Substitutions in a nanobody designed against Gp62

Target, Gp62: MSQFPERLKYLRKENLLTQKEIANLLNIQRVTYSHYETGRSQPSIDTLILLSNIFDCSIDYLVGISDNKKKV

Starting nanobody, 123 residues: QVQLVESGGGLAKPGGSLRLSCVATGTISSHAVMGWYRQAPGKDRELVAEIINPDDINYADSVKGRFTISRDDAKNAVYLQMSDLKSEDTAVYYCNIKNLPVRGGIPRLGIYWGQGTRVTVSS

Modelled complex:
Amino acid sequence: MSQFPERLKYLRKENLLTQKEIANLLNIQRVTYSHYETGRSQPSIDTLILLSNIFDCSIDYLVGISDNKKKV
Amino acid sequence: QVQLVESGGGLAKPGGSLRLSCVATGTISSHAVMGWYRQAPGKDRELVAEIINPDDINYADSVKGRFTISRDDAKNAVYLQMSDLKSEDTAVYYCNIKNLPVRGGIPRLGIYWGQGTRVTVSS
Repeated sequence: MSQFPERLKYLRKENLLTQKEIANLLNIQRVTYSHYETGRSQPSIDTLILLSNIFDCSIDYLVGISDNKKKV
Repeated sequence: QVQLVESGGGLAKPGGSLRLSCVATGTISSHAVMGWYRQAPGKDRELVAEIINPDDINYADSVKGRFTISRDDAKNAVYLQMSDLKSEDTAVYYCNIKNLPVRGGIPRLGIYWGQGTRVTVSS
């Protein structure tokens, strides 16, 4: 099982963002974003790449394969 | 790089009014989230008001009905009209902008804070 929901939540909180704020920045509904953080739904690959760029972290970190945030 | 310049703070008596202004330099996206926070001595910084988008404007319960936030996109500015001021409104007020600038086709999170403007309410 992916750690993505927990790592996304951690990255959002680390940047002092509410779910409404990041959803607005991503131009999506807050409920859609909330489902990413609960694991009820999974983002597309394009959305994963976008999140990796927004938070300046590796995809491996974001999905929980690595604890190293650095992009490869 | 975005820089925020706040103005409009000062000394007021209870029941008085002040208007805070915050002007951003640089490029601000149309989807930026703009707001005001405050920090009283010995307390944590707290949200006062924010405009997430035109249909989602939030106020702290303690300021509802007394403070009004607005933005002027042509001037890259956000304002806080404060009315019916109370001693508990005494704090340093900070402008905040959350932005998603794109550099070389790559979006990055950009969160900017002003230097703070002091508001003192006392008789």

Numbering is sequential along each chain, not an antibody scheme. The site covered two largely helical stretches of Gp62, around Asn15 to Asn27 and Leu50 to Asp56. The nanobody's CDR1 and CDR2 loops faced the target's polar Lys20, Glu21 and Asn24, while CDR3 lay across a hydrophobic patch including Leu17, Leu25, Leu50 and Ile54. All structures and binding effects here were computed, not measured. Each round changed the incumbent, the best design so far, and was judged against it.

1. Proline 107 to threonine, in CDR3, made predicted binding much weaker. The proline had rested against the target's Leu50, but the variant could not be placed reliably on Gp62, leaving no contacts to explain the result. The starting design remained the incumbent.

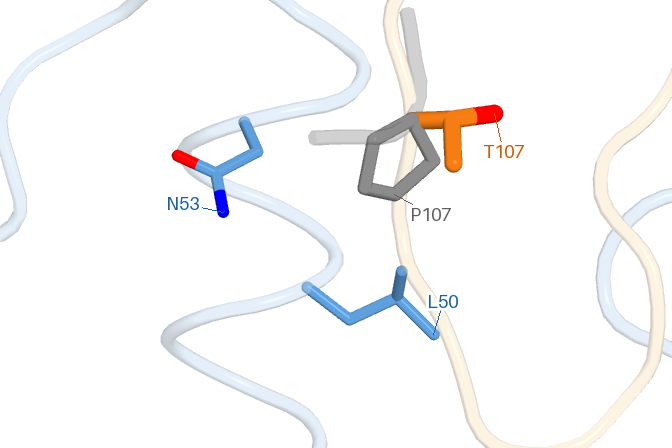
Proline 107 to threonine, overlaid on the earlier pose near target Leu50 and Asn53, with the old side chain gray, the new one orange and target residues blue. Only one of the repeated predictions is pictured each time, with dashes for its possible hydrogen bonds; the text follows the consensus of the predictions, so the two can differ.

2. Histidine 31 to arginine, in CDR1, left predicted binding about the same. Arginine kept the backbone hydrogen bond to the target's Asn24, and its longer side chain added hydrogen bonds and packing with Asn24 and Asn27. The nanobody's Pro107 also picked up target Asn53. These extra contacts brought no clear advantage, and histidine stayed.

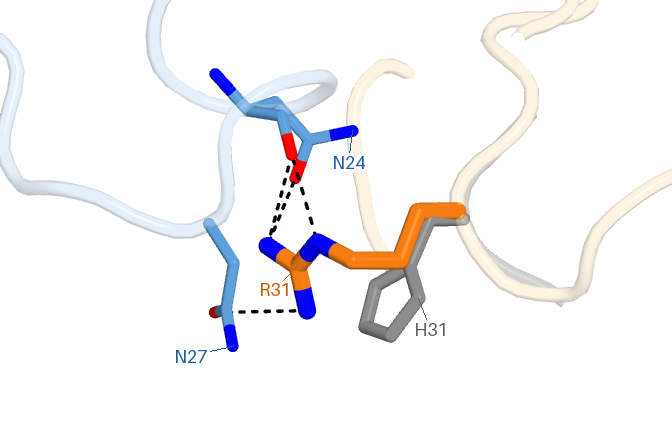
Histidine 31 to arginine, with target Asn24 and Asn27.

3. Asparagine 99 to aspartate, in CDR3, came out ahead in the prediction and gave a new incumbent. Both side chains only grazed the target's Leu25, so the contacts did not explain the gain. The added negative charge may have acted indirectly, perhaps on the loop's conformation.

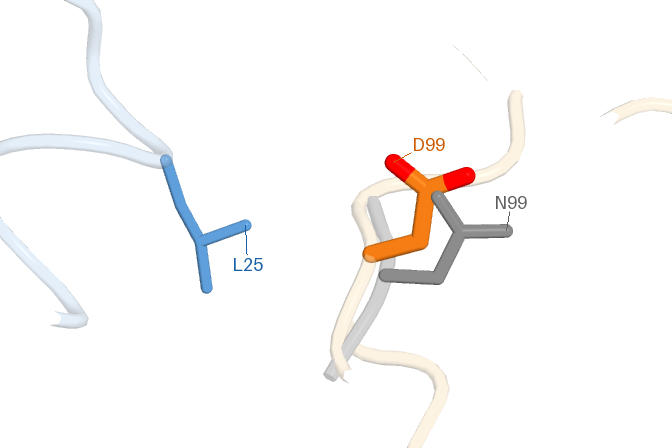
Asparagine 99 to aspartate, with target Leu25.

4. Histidine 31 to arginine, now alongside Asp99, strengthened predicted binding and was carried forward. Histidine already touched the target's Asn27 in this background and bonded to Asn24 through its backbone. Arginine retained both contacts and added side-chain hydrogen bonds to these asparagines, whose amides suit a long, flexible donor. Similar bonds had not helped in round 2, so the benefit seemed to depend on context.

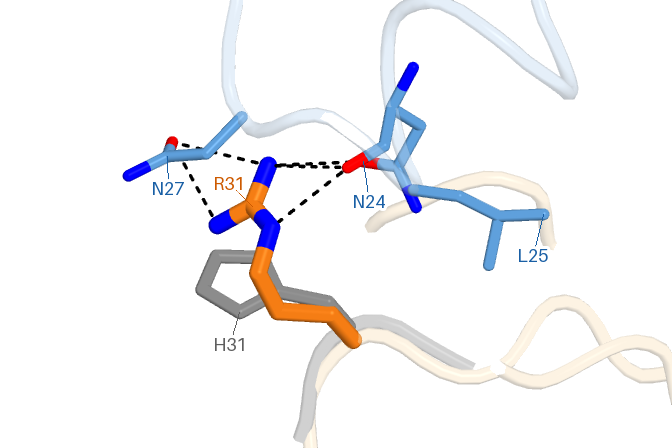
Histidine 31 to arginine, with target Asn24, Leu25 and Asn27.

5. Glutamate 50 to histidine, in CDR2, had a negative predicted effect. The glutamate had sat close to the like charge of the target's Glu21; histidine instead packed against Glu21 and hydrogen-bonded to it, while the nanobody's Lys98 gained a bond to the backbone of target Leu16. The contacts looked better and so could not account for the loss. Glu50, which was kept, may have had a role within the nanobody itself.

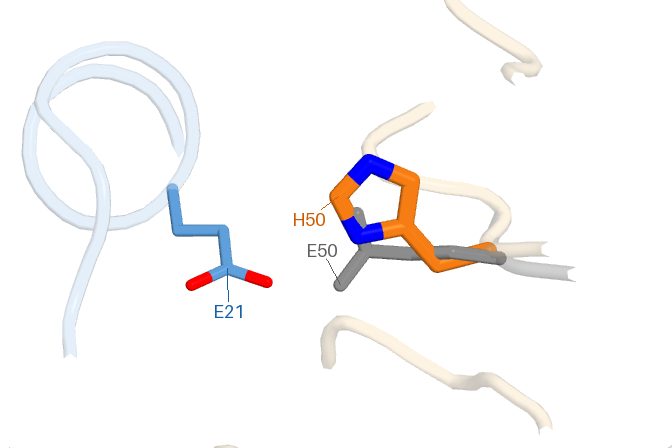
Glutamate 50 to histidine, with target Glu21.

6. Isoleucine 106 to asparagine, in CDR3, was neutral in the prediction. The amide preserved the packing against the target's Asn53 and added a hydrogen bond, while the nanobody's Pro107 lost touch with that residue. A hydrogen bond that merely replaces one to water often gains little, which may have applied here. Isoleucine stayed.

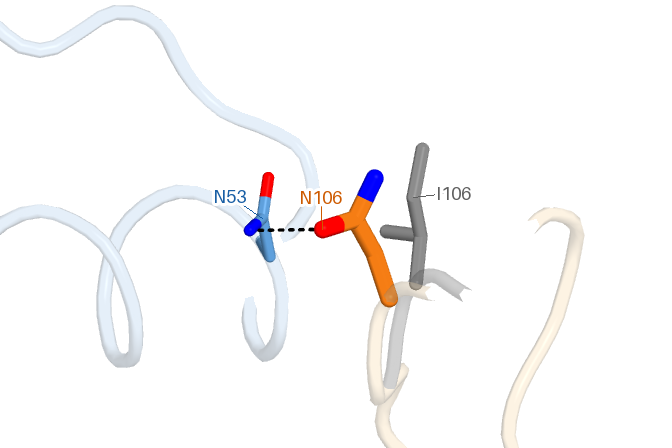
Isoleucine 106 to asparagine, with target Asn53.

7. With isoleucine 106 to methionine, predicted binding again hardly moved, and the incumbent stood. Methionine lay against the target's Asn53 as isoleucine had, and the neighboring Pro107 again lost that contact. Branched, flexible and polar side chains had all fared alike, suggesting a permissive position.

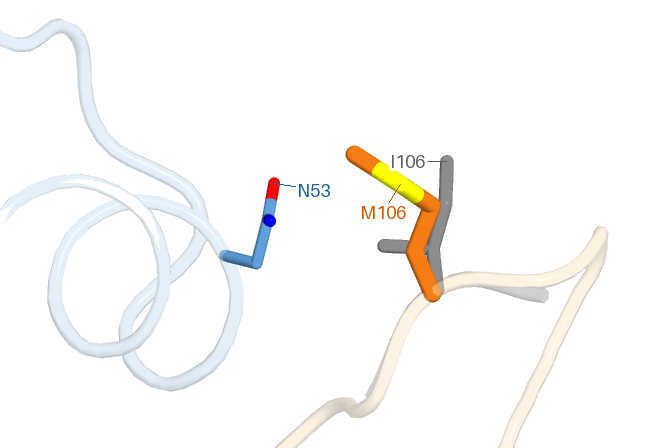
Isoleucine 106 to methionine, with target Asn53.

8. Arginine 31 to valine came out behind in the prediction and was dropped. Only the position's backbone hydrogen bond to the target's Asn24 survived. The side-chain bonds and the packing on Asn27 disappeared, as did the contact between the nanobody's Pro107 and target Asn53. Valine was probably too short to reach Asn27.

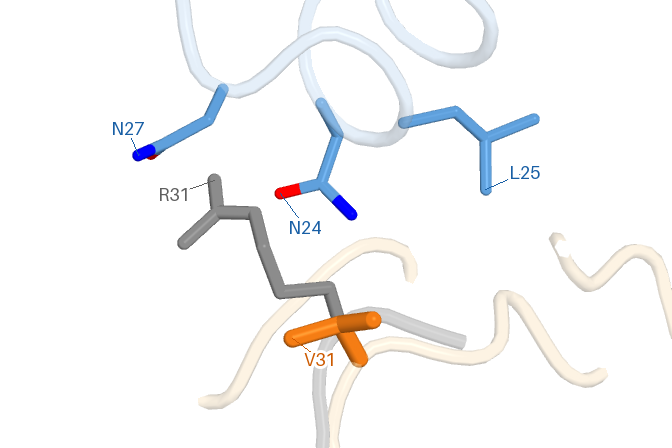
Arginine 31 to valine, with target Asn24, Leu25 and Asn27.

9. Arginine 31 to leucine made no appreciable difference to predicted binding, so arginine remained. Leucine also gave up the side-chain hydrogen bonds, but kept both the backbone bond to the target's Asn24 and the packing on Asn27. Arginine's charge and polar bonds thus appeared dispensable. Reach and shape may have mattered more, although touching Asn27 could not be the whole story, since histidine had done that too.

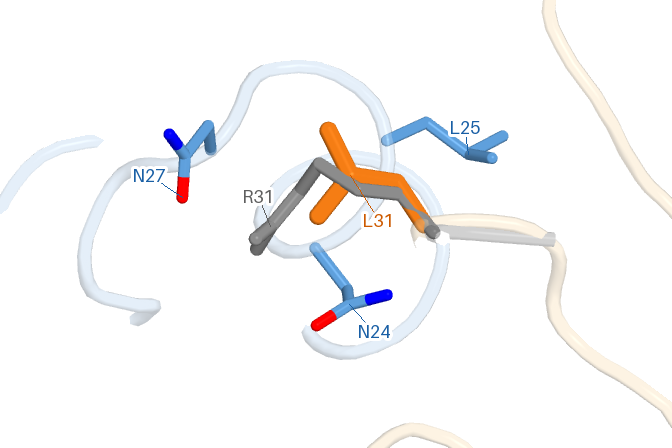
Arginine 31 to leucine, with target Asn24, Leu25 and Asn27.

10. For leucine 100 to glycine, in CDR3, the predicted effect was strongly negative, and leucine was retained. It had packed against the target's Leu25 and Ile54, bridging the two stretches of the site. The glycine variant had no dependable binding pose. Removing the side chain plausibly cost a hydrophobic anchor and loosened the loop as well.

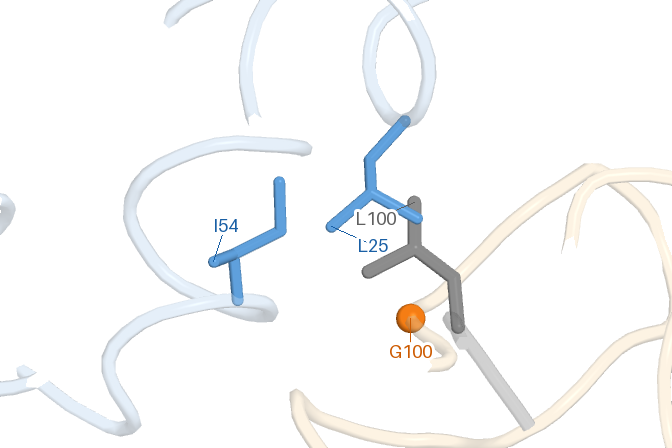
Leucine 100 to glycine, with target Leu25 and Ile54.

11. Valine 33 to isoleucine, in CDR1, finished level with the incumbent in the prediction and was not adopted. Both residues packed against the target's Glu21 and Leu25. Elsewhere, the nanobody's Arg31 lost its backbone bond to target Asn24, and its Arg108 no longer sat near the like charge of target Lys71. There seemed to be room for another carbon, but no reward for it.

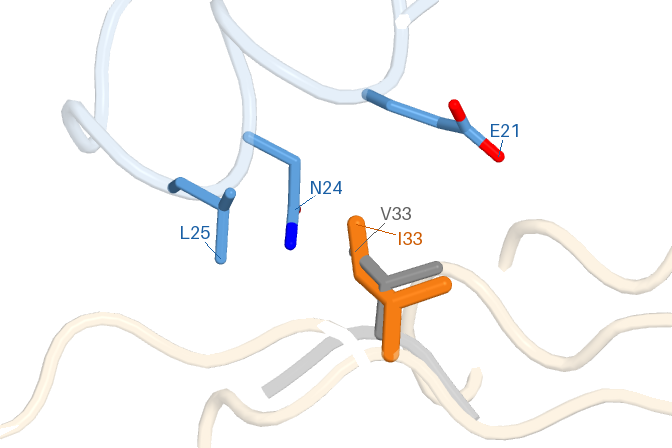
Valine 33 to isoleucine, with target Glu21, Asn24 and Leu25.

12. Leucine 109 to isoleucine, in CDR3, left predicted binding essentially unchanged. The isomer preserved the packing on the target's Asn15, Leu17 and Ile54, along with the main-chain hydrogen bond to Ile54. It also reached target Phe55, and the nanobody's Pro107 gained contact with Ile54. Either aliphatic shape apparently suited this patch, and leucine stayed.

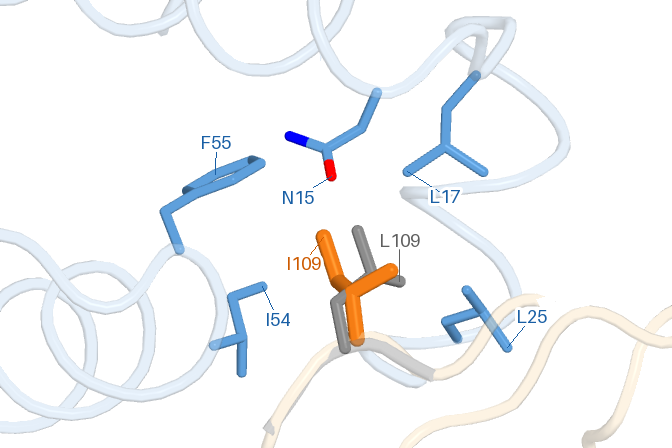
Leucine 109 to isoleucine, with target Asn15, Leu17, Leu25, Ile54 and Phe55.

13. Alanine 32 to valine, in CDR1, fell far behind in the prediction and was discarded. Neither residue made a persistent contact with Gp62, but others suffered: the nanobody's Arg31 lost its bond to the backbone of target Asn24, Val33 came away from target Glu21, and Pro107 from target Asn53. The branched side chain probably crowded the loop and displaced its neighbors.

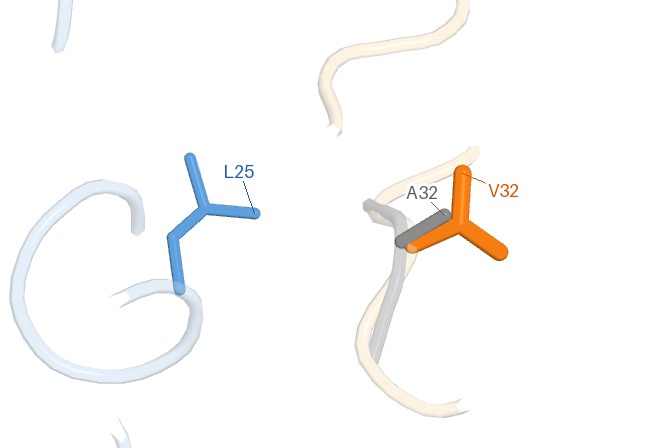
Alanine 32 to valine, with target Leu25.

14. After valine 33 to phenylalanine, predicted binding was much weaker, and valine was kept. The ring held on to the target's Glu21 and Leu25 and reached Asn24, against which the nanobody's Arg31 now also packed. However, the nanobody's Ile52 lost its packing on target Lys20 and Glu21 and its backbone bond to Asn24. Where isoleucine had fitted, the larger ring seemed to wedge CDR2 away from the helix.

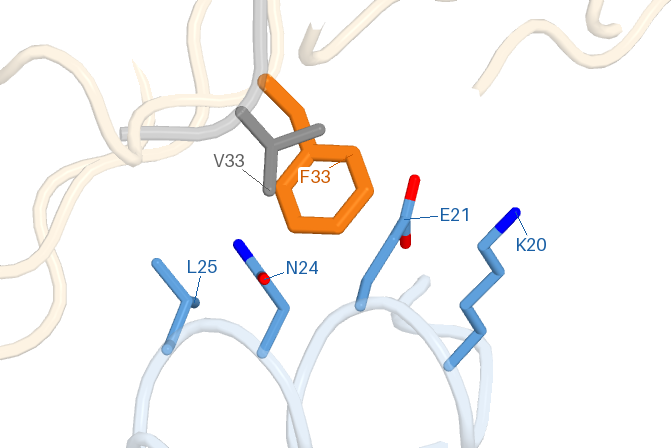
Valine 33 to phenylalanine, with target Lys20, Glu21, Asn24 and Leu25.

15. Isoleucine 52 to tyrosine, in CDR2, weakened predicted binding and was not carried forward. Tyrosine still packed on the target's Lys20, Glu21 and Asn24, but the backbone hydrogen bond to Asn24 was gone, as was the bond from the nanobody's Asn53 to that residue. The nanobody's Val33 traded contact with Glu21 for Asn24. The extra bulk likely disturbed the close approach these hydrogen bonds required.

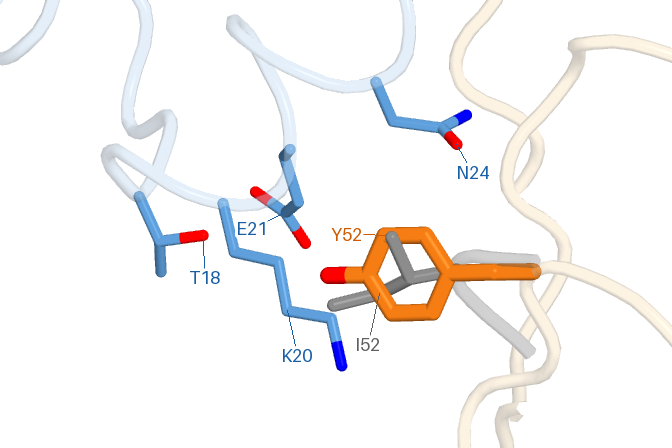
Isoleucine 52 to tyrosine, with target Thr18, Lys20, Glu21 and Asn24.

16. Proline 107 to threonine, this time with Arg31 and Asp99 present, had a positive predicted effect and became the incumbent. Threonine kept the packing on the target's Leu50, gave up that on target Asn53, and formed a main-chain hydrogen bond with Ile54. Unlike proline, it has a backbone NH and more conformational freedom, either of which could have enabled the bond. The contrast with round 1 suggested that it needed one or both earlier substitutions.

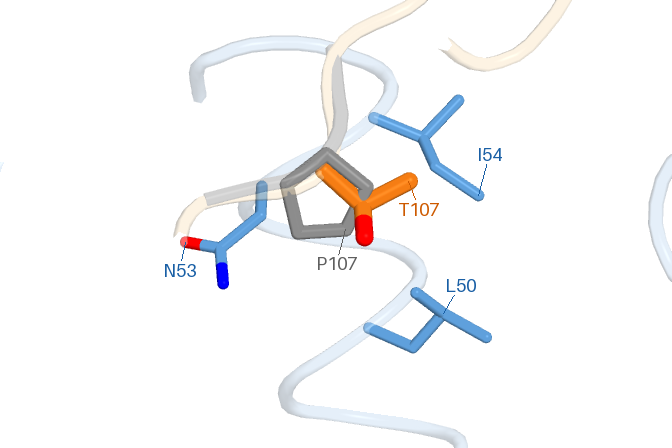
Proline 107 to threonine, with target Leu50, Asn53 and Ile54.

17. Lysine 98 to arginine, in CDR3, came out far behind in the prediction, so lysine stayed. Arginine preserved the salt bridge to the target's Glu21 and bonded to the backbone of Leu16, and the nanobody's Asp56 gained packing on target Lys20. But lysine's packing against target Leu17 and Glu21 was lost. Charge alone was apparently insufficient, and the broad guanidinium group may have fitted poorly where lysine's slim chain had lain.

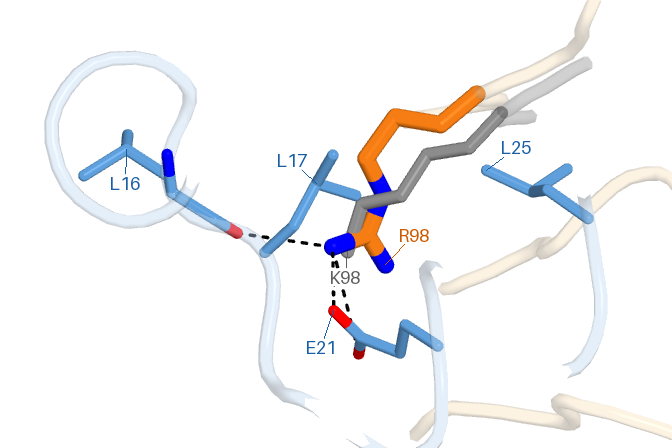
Lysine 98 to arginine, with target Leu16, Leu17, Glu21 and Leu25.

18. Leucine 109 to tyrosine made predicted binding far weaker and was dropped. Tyrosine still touched the target's Ile54 but left Asn15 and Leu17 for Leu25, and both positions 109 and 107 lost their main-chain bonds to Ile54. The nanobody's Ile106 came off target Asn53, while Leu100 gained target Leu50. The ring was probably too large for the space that leucine and isoleucine had filled, forcing CDR3 to shift.

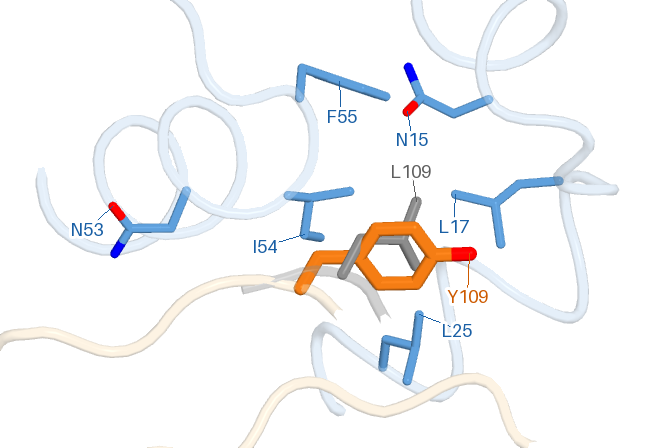
Leucine 109 to tyrosine, with target Asn15, Leu17, Leu25, Asn53, Ile54 and Phe55.

The best design came from round 16 and combined histidine 31 to arginine, asparagine 99 to aspartate and proline 107 to threonine. Its predicted binding was much stronger than the starting design's, and its interface was modelled with confidence.

Final nanobody: QVQLVESGGGLAKPGGSLRLSCVATGTISSRAVMGWYRQAPGKDRELVAEIINPDDINYADSVKGRFTISRDDAKNAVYLQMSDLKSEDTAVYYCNIKDLPVRGGITRLGIYWGQGTRVTVSS

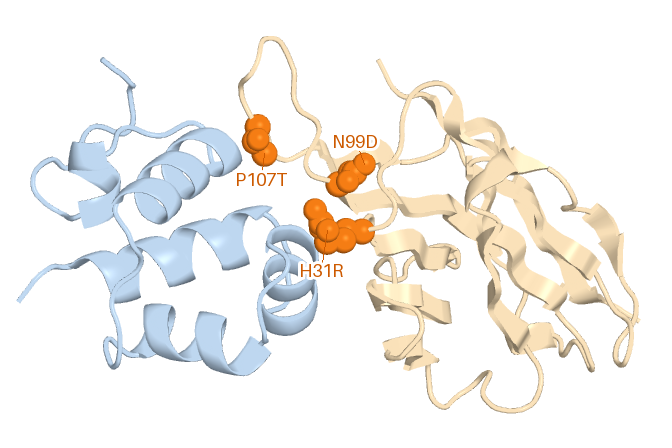
The final complex, with Gp62 pale blue, the nanobody pale orange and the side chains that differ from the start as orange spheres.

On the target's hydrophobic patch, the predictions favored medium-sized aliphatic side chains: the nanobody's Leu100 against Leu25 and Ile54, and leucine or isoleucine at 109 against Asn15, Leu17 and Ile54. Main-chain bonds from 107 and 109 to target Ile54 accompanied this packing, with threonine preferred at 107 only once Arg31 and Asp99 were in place. Aspartate was favored at 99 for no visible reason, and 106 tolerated varied chemistry.

Along the polar helix, the predictions favored the nanobody's Lys98 for both packing and a salt bridge with target Glu21, valine or isoleucine at 33, and Ile52, which with the nanobody's Asn53 held target Asn24. The nanobody's Asp56 paired with target Lys20 but was never varied. Position 31 did best with arginine or leucine reaching target Asn27; arginine's side-chain hydrogen bonds were absent from the final model.

The predictions disfavored aromatic rings at nanobody positions 33, 52 and 109, valine at 31 or 32, glycine at 100, arginine at 98, and histidine in place of Glu50, despite the apparent charge conflict there. Overall, they favored side chains that fitted this surface snugly while leaving the backbone hydrogen bonds to Gp62 intact.